Mutating a nanobody against CutA

The surface that this nanobody covered on the cation tolerance protein CutA was made of helices, the loops beside them and a tail rich in glycine and proline. All structures and binding effects described here were computed, and none was measured.

Target sequence: MADHLLVYITTQNEAEALRIGRAVVESRLAACANVLPAIRSVYWWDGRVVEDGEALLLLKTRAGVLEPLIQAVRELHSYSVPCVTAFPIVGGNPDYLKWVTEETTGGMNSGPGAPPPGAGGS

Starting nanobody: ELQLVESGGGLVQAGGSLTVSCAASGSTSGVYHSGWSRQAPGKERELVAEIAIDDYTKYADTVKGRFTISRDNAKNTLYLQMNSLKPEDTAMYYCAAMRFSAELLGAEVYWGQGTQVTVSG

Modelled complex:
């Protein structure tokens, strides 16, 4: 079982890809996001082959957070049945893969500038 | 609404052990990270330990080997077992849970009110 994943997401346009990518990276559900702003999509719809312009969002993450990542993408995505698919990363630069793990295991951010817990919660 | 309540704090002598607990009430659906932070008077809050939905754990260097985070899903309770306590571990200990919010375009972090741990000697 692969510990790290490349997640493939198509979106209506670049703005949507960036919005989703930013949200899931900031949430530590993905370590990074890459956006291809213009792709051509060809697919069956309502009995016809259609051709659309879309954008592509690629995420690198760890397998342990895939399910919450997919749920987050579904909640943000404009499509009712969005393309969100995962591919195993079968190998790579070990320092890079370690970084992917490290950036997807934090999120209880208490570093500099984070508001203290308590009254007001800010 | 998710609420977190810590308990188990108190006064303990240096070298001793203590377990703090964090009980969650309300829905825990969608929580994918949980953890403990602490804040001593006049100091910055620091992350102590965290546990992901897949049980991956991470610890601050200052507590590695002495503290253990664990979770009992049946009781919706997060634990921090603290061994070999030192006076510098004296702090208010807060639990936190993290859930994705589409409305916020990001993570929503829920905090408890804290439980005081005081290490004497």
């Amino acid at each position: 079982m692969a510990d790290h994943l490349l997640v493939y997401i198509t979106t209506q346009n670049e703005a949507e890809a960036l919005r989703i990518g930013r949200a899931v990276v900031e949430s530590r559900l993905a370590a990074c996001a890459n956006v291809l702003p213009a792709i051509r999509s060809v697919y069956w719809w309502d009995g016809r082959v259609v051709e659309d312009g879309e954008a592509l969002l690629l995420l690198k993450t760890r397998a342990g957070v895939l399910e919450p990542l997919i749920q987050a993408v579904r909640e943000l995505h404009s499509y009712s049945v969005p393309c969100v698919t995962a591919f195993p990363i079968v190998g790579g630069n070990p320092d890079y893969l370690k970084w992917v793990t490290e950036e997807t295991t934090g999120g209880m951010n208490s570093g500099p500038g984070a508001p203290p817990p308590g009254a007001g919660g800010s | 609404e998710l609420q977190l309540v810590e308990s188990g704090g108190g006064l303990v002598q240096a070298g001793g052990s203590l377990t703090v607990s964090c009980a969650a009430s309300g829905s825990t659906s969608g929580v994918y990270h949980s953890g403990w932070s602490r804040q001593a008077p006049g100091k910055e809050r620091e992350l102590v330990a965290e546990i992901a939905i897949d049980d991956y754990t991470k610890y601050a260097d200052t507590v590695k080997g002495r503290f253990t985070i664990s979770r009992d899903n049946a009781k919706n309770t997060l634990y921090l077992q603290m061994n070999s306590l030192k006076p510098e571990d004296t702090a208010m200990y807060y639990c936190a849970a993290m859930r994705f919010s589409a409305e916020l375009l990001g993570a929503e972090v829920y905090w408890g009110q804290g439980t005081q741990v005081t290490v004497s000697g």

Residues are numbered sequentially along each chain, without an antibody numbering scheme. Each mutant was made from, and compared with, the best design so far, called the template.

1. D54→N, in CDR2, was computed to give far weaker binding. The binder's D54 had formed a salt bridge with target R62 and rested against target G64. Asparagine, similar in size but neutral, kept only the G64 contact. New hydrogen bonds elsewhere, including one from binder H33 to R62, did not compensate, which suggested that the charge itself mattered. The template kept D54.

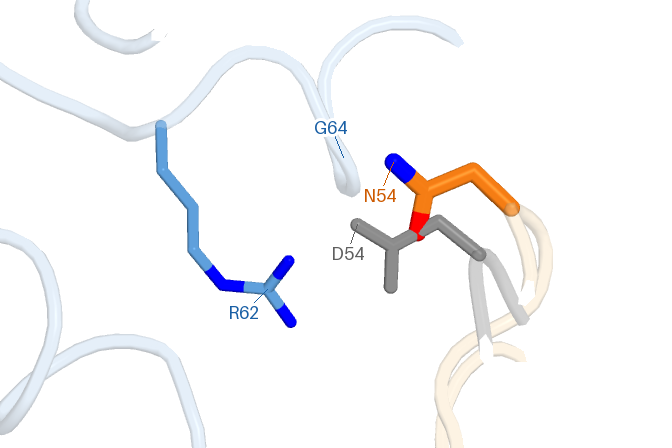
D54→N beside target R62 and G64, with the old side chain in gray, the new one in orange and target residues in blue. Only one of the repeated predictions is pictured each time, with dashes for its possible hydrogen bonds; some don't hold up in repeat predictions, and the text doesn't count them.

2. The mutant carrying I53→L and A97→G roughly matched the template in predicted binding. In CDR2, I53 had grazed target G64, whereas leucine lay against target P68. Position 97, in CDR3, only brushed target M108 with either residue. Small gains and losses elsewhere seemed to even out, and neither mutation was kept.

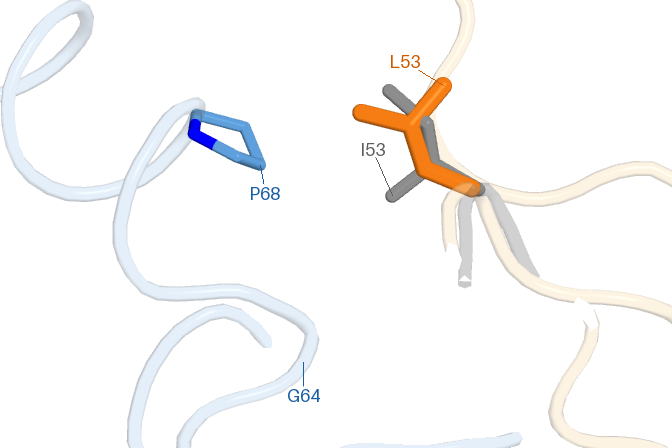
I53→L with target G64 and P68.

3. A97→V with L105→Y left predicted affinity about the same. Valine made no more of target M108 than alanine had. Also in CDR3, tyrosine settled against target L76, where leucine had only skimmed the helices. Extra bulk at these positions apparently offered little, and the template stood.

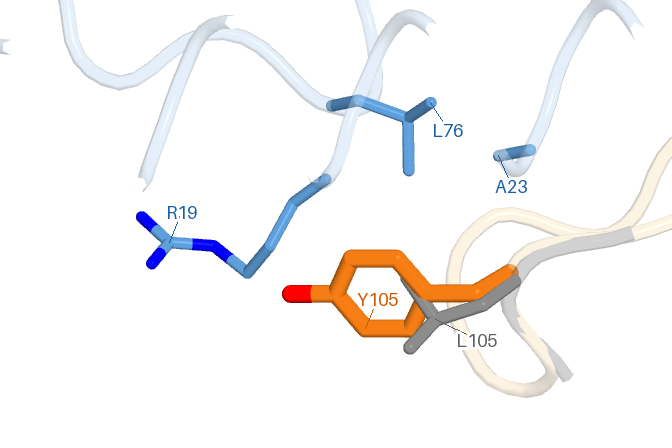
L105→Y with target R19, A23 and L76.

4. For H33→N with M98→K, the computed result was essentially unaltered binding. In CDR1, asparagine still touched target M108 but lost histidine's packing on target T105 and its hydrogen bond to the G106 backbone. In CDR3, lysine bonded to the backbone of target S27 and G106, so one mutation may have replaced what the other removed. Neither was carried forward.

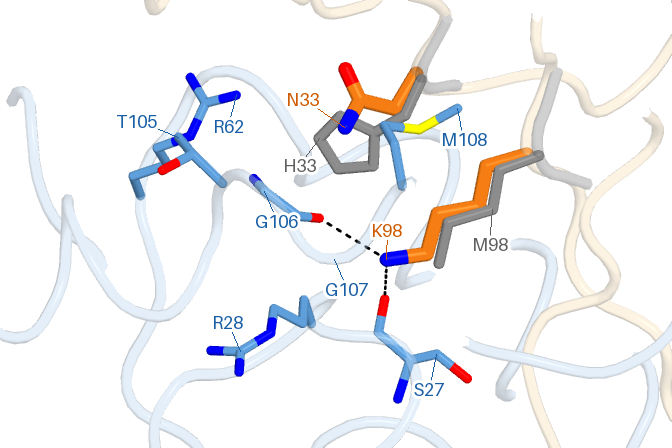
H33→N and M98→K near target S27, T105, G106 and M108.

5. H33→Y alone was predicted to perform on a par with the template. Tyrosine exchanged the hydrogen bond to target G106 for bonds to the backbone of R28, T104 and T105, and its ring reached target V65. Meanwhile, binder A102 lost contact with target E75. The richer local contacts brought no clear advantage, and histidine stayed.

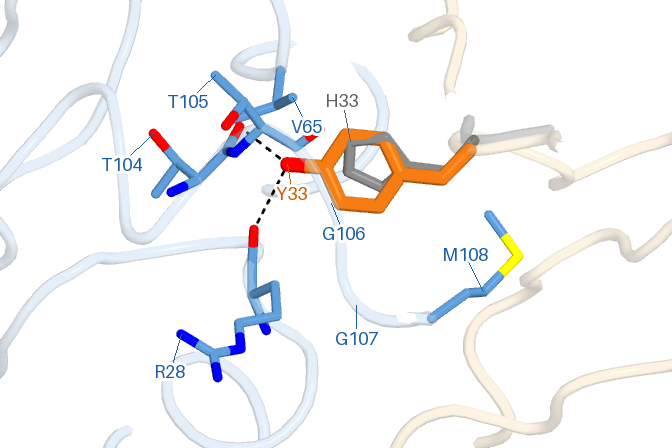
H33→Y among target R28, V65, T104, T105 and G106.

6. S34→I with V109→H kept modelled affinity roughly unchanged. Isoleucine, like serine, scarcely reached target M108. Histidine, in CDR3, went further than valine, bonding to the backbone of target G107 and lying against M108 and G111. Such a tail is probably flexible, so holding it may cost about as much as it returns. Both mutations were dropped.

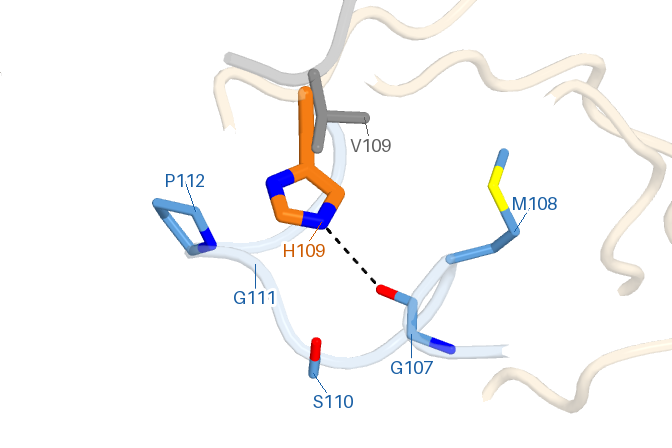
V109→H with target G107, M108 and G111.

7. Computed binding for I53→L with V109→F was much like the template's. Leucine again met target P68, and phenylalanine spread along the target's tail at G107, M108, G111, P112 and A114. Binder H33 lost its bond to target G106. Broader coverage of the tail gave no net benefit, and the starting design remained the template.

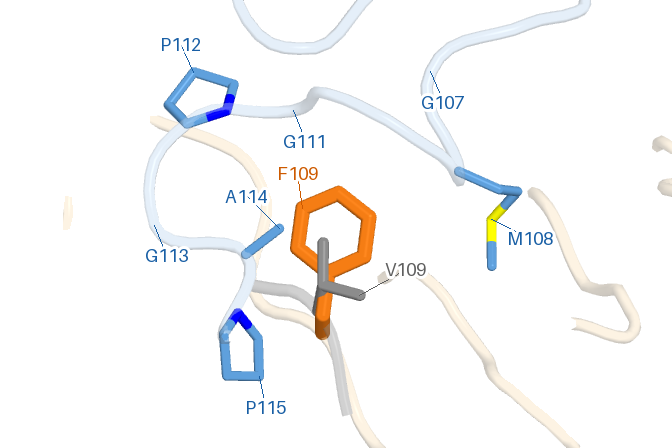
V109→F with target G107, M108, G111, P112 and A114.

8. The pair G30→R and F100→W outperformed the template in predicted binding. G30, in CDR1, had made no lasting contact, whereas arginine lay along target Q71 and formed a salt bridge with target E75. In CDR3, tryptophan retained phenylalanine's packing on target S27, L29, A72 and L76, gave up A23 and added a hydrogen bond to E75. An indole ring, with its NH donor, plausibly suited a hydrophobic patch with an acidic rim, although neither mutation was tested alone. This mutant became the template.

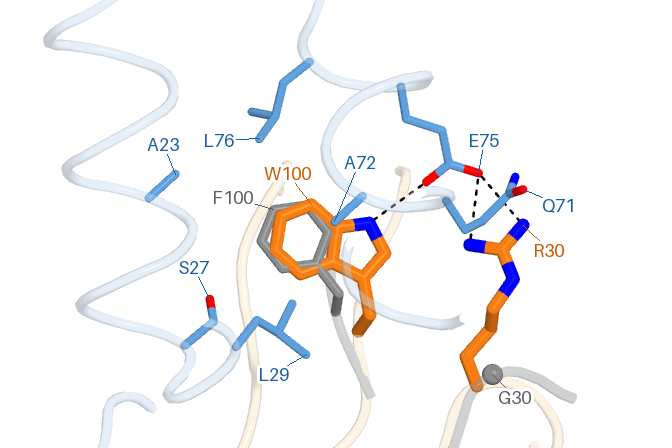
G30→R and F100→W with target S27, L29, Q71, A72, E75 and L76.

9. A107→V with V109→L lowered predicted affinity. The backbone of binder A107 had made a hydrogen bond to target S27. Valine touched S27 and target P112 but lost that bond, while leucine at 109 simply preserved the contact with target M108. Since other residues had been tolerated at 109, the branched side chain at 107 was the likelier cause, though it was not isolated. The template was unchanged.

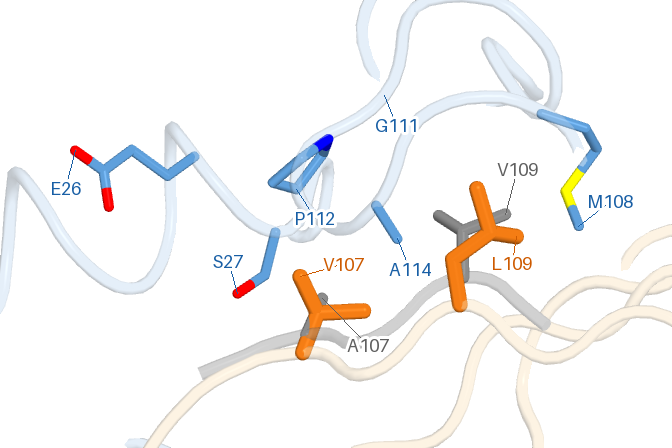
A107→V and V109→L near target S27, M108 and P112.

10. W100→A with V109→I was computed to bind far more weakly. The mutant could not be placed reliably on the target, so its contacts were unknown. Alanine could hardly have replaced tryptophan's packing on target L29, A72 and L76 or its bond to E75. That loss probably outweighed the conservative change at 109, and both mutations were discarded.

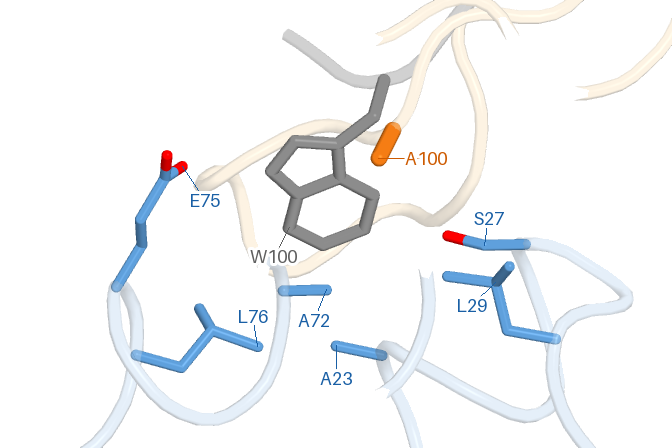
W100→A with target S27, L29, A72, E75 and L76.

11. H33→L fell far short of the template in predicted binding. Histidine had bonded to the backbone of target T104 and nestled against T105, G106 and M108. No dependable arrangement emerged for the mutant complex. Leucine's side chain cannot form hydrogen bonds, unlike those of histidine, asparagine and tyrosine, so the target's backbone here appeared to need a polar partner. The template kept H33.

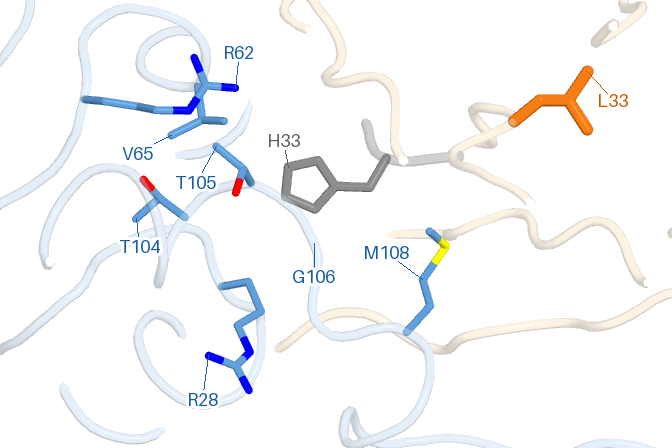
H33→L, overlaid on the template's pose, with target T104, T105, G106 and M108.

12. R30→K with M98→V reduced expected affinity. Lysine preserved the salt bridge with target E75 but no longer lay along Q71. Valine held on to target M108 but lost R28, and binder H33 came away from target G106 and M108. Both new side chains were shorter, and lost reach at either position could have explained the result. Neither was kept.

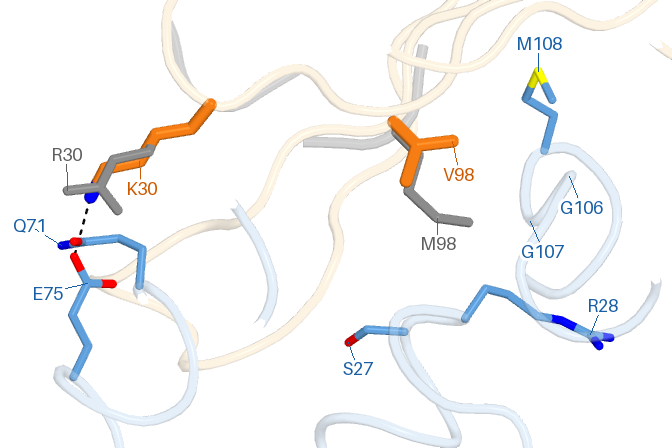
R30→K and M98→V with target R28, Q71, E75 and M108.

13. For K58→R, in CDR2, the computation gave tighter binding. Lysine had hardly reached target E102 and T105, while arginine formed hydrogen bonds to the backbone of both. Binder R30 also gained a bond to target Q71. Because the charge was unchanged, the benefit probably came from arginine's longer reach and its spread of hydrogen bond donors. This mutant became the template.

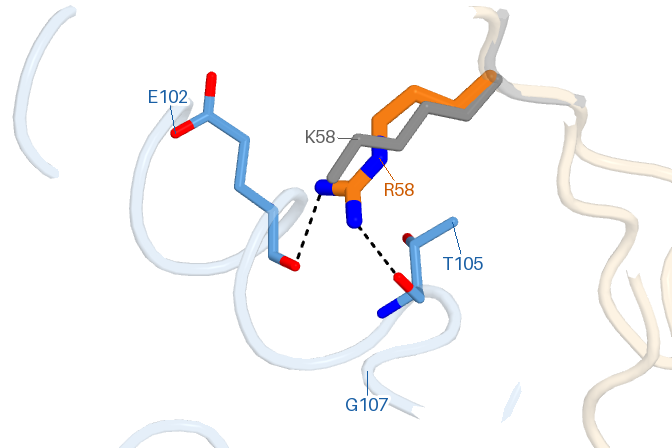
K58→R with target E102, T105 and G107.

14. The mutant with H33→L and S34→E was predicted to underperform the template by a wide margin. Histidine had been bonding to the backbone of target R28, T104 and G106, while serine sat at the fringe of target M108. Again there was no trustworthy model of the complex. Leucine alone had already been very damaging, so glutamate's part could not be judged. The template stood.

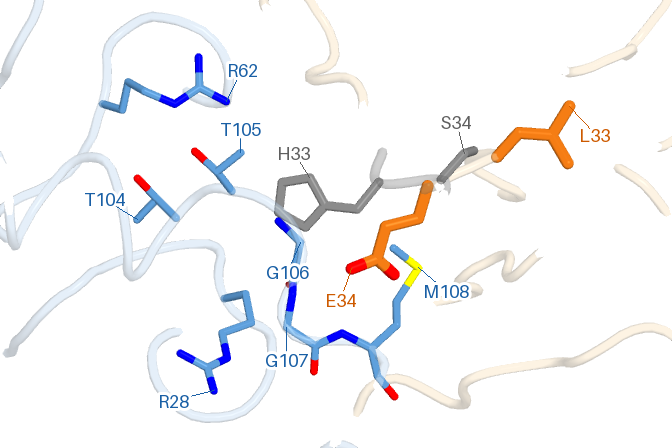
H33→L and S34→E, overlaid on the template's pose, near target R28, T104, G106 and M108.

15. H33→Y with A107→G raised predicted affinity. Tyrosine kept the hydrogen bonds to the backbone of target R28 and T104, lost the one to G106, and added packing on R28, V65 and T104. Glycine gave up alanine's packing on target S27 but preserved the backbone hydrogen bond. H33→Y had been neutral in the starting design, so the gain may have come from glycine, from the pairing or from the changed template. Both mutations were kept.

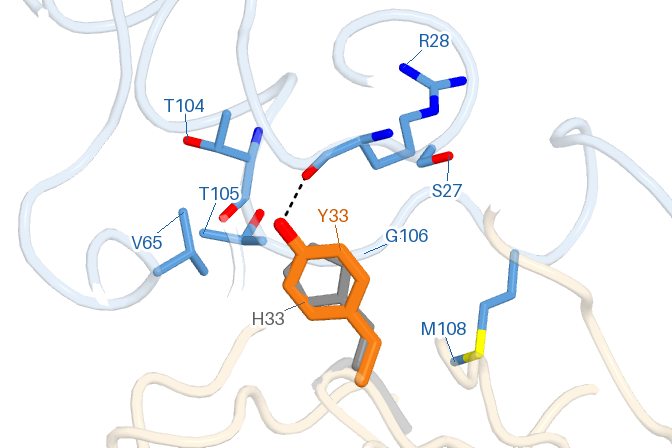
H33→Y among target R28, V65, T104, T105, G106 and M108.

This last mutant was the best design overall. It carried G30→R, H33→Y, K58→R, F100→W and A107→G, and was predicted to bind far better than the starting nanobody.

Final nanobody: ELQLVESGGGLVQAGGSLTVSCAASGSTSRVYYSGWSRQAPGKERELVAEIAIDDYTRYADTVKGRFTISRDNAKNTLYLQMNSLKPEDTAMYYCAAMRWSAELLGGEVYWGQGTQVTVSG

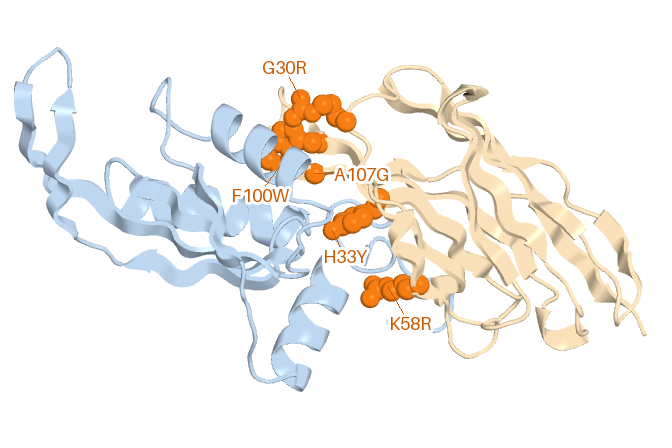
The final complex, with the target in pale blue, the binder in pale orange and the side chains that differ from the start as orange spheres.

On the target's helical face, the predictions favored a large aromatic residue at binder position 100 to cover target L29, A72 and L76. Tryptophan there did best in partnership with arginine at binder position 30, both engaging target E75. In CDR2, they favored a negative charge at 54, opposite target R62, and arginine at 58, reaching target E102 and T105.

Binder position 33 called for a side chain able to hydrogen bond to the target's backbone, and the best combination paired tyrosine there with glycine at binder position 107, whose backbone bonded to target S27. The predictions argued against neutralizing D54 or placing leucine at 33. On the less direct evidence of paired mutations, they also disfavored alanine at 100, valine at 107, and shortening 30 and 98 together. Added bulk at binder positions 34, 97, 105 and 109 brought no predicted gain, even where it covered more of the target's tail.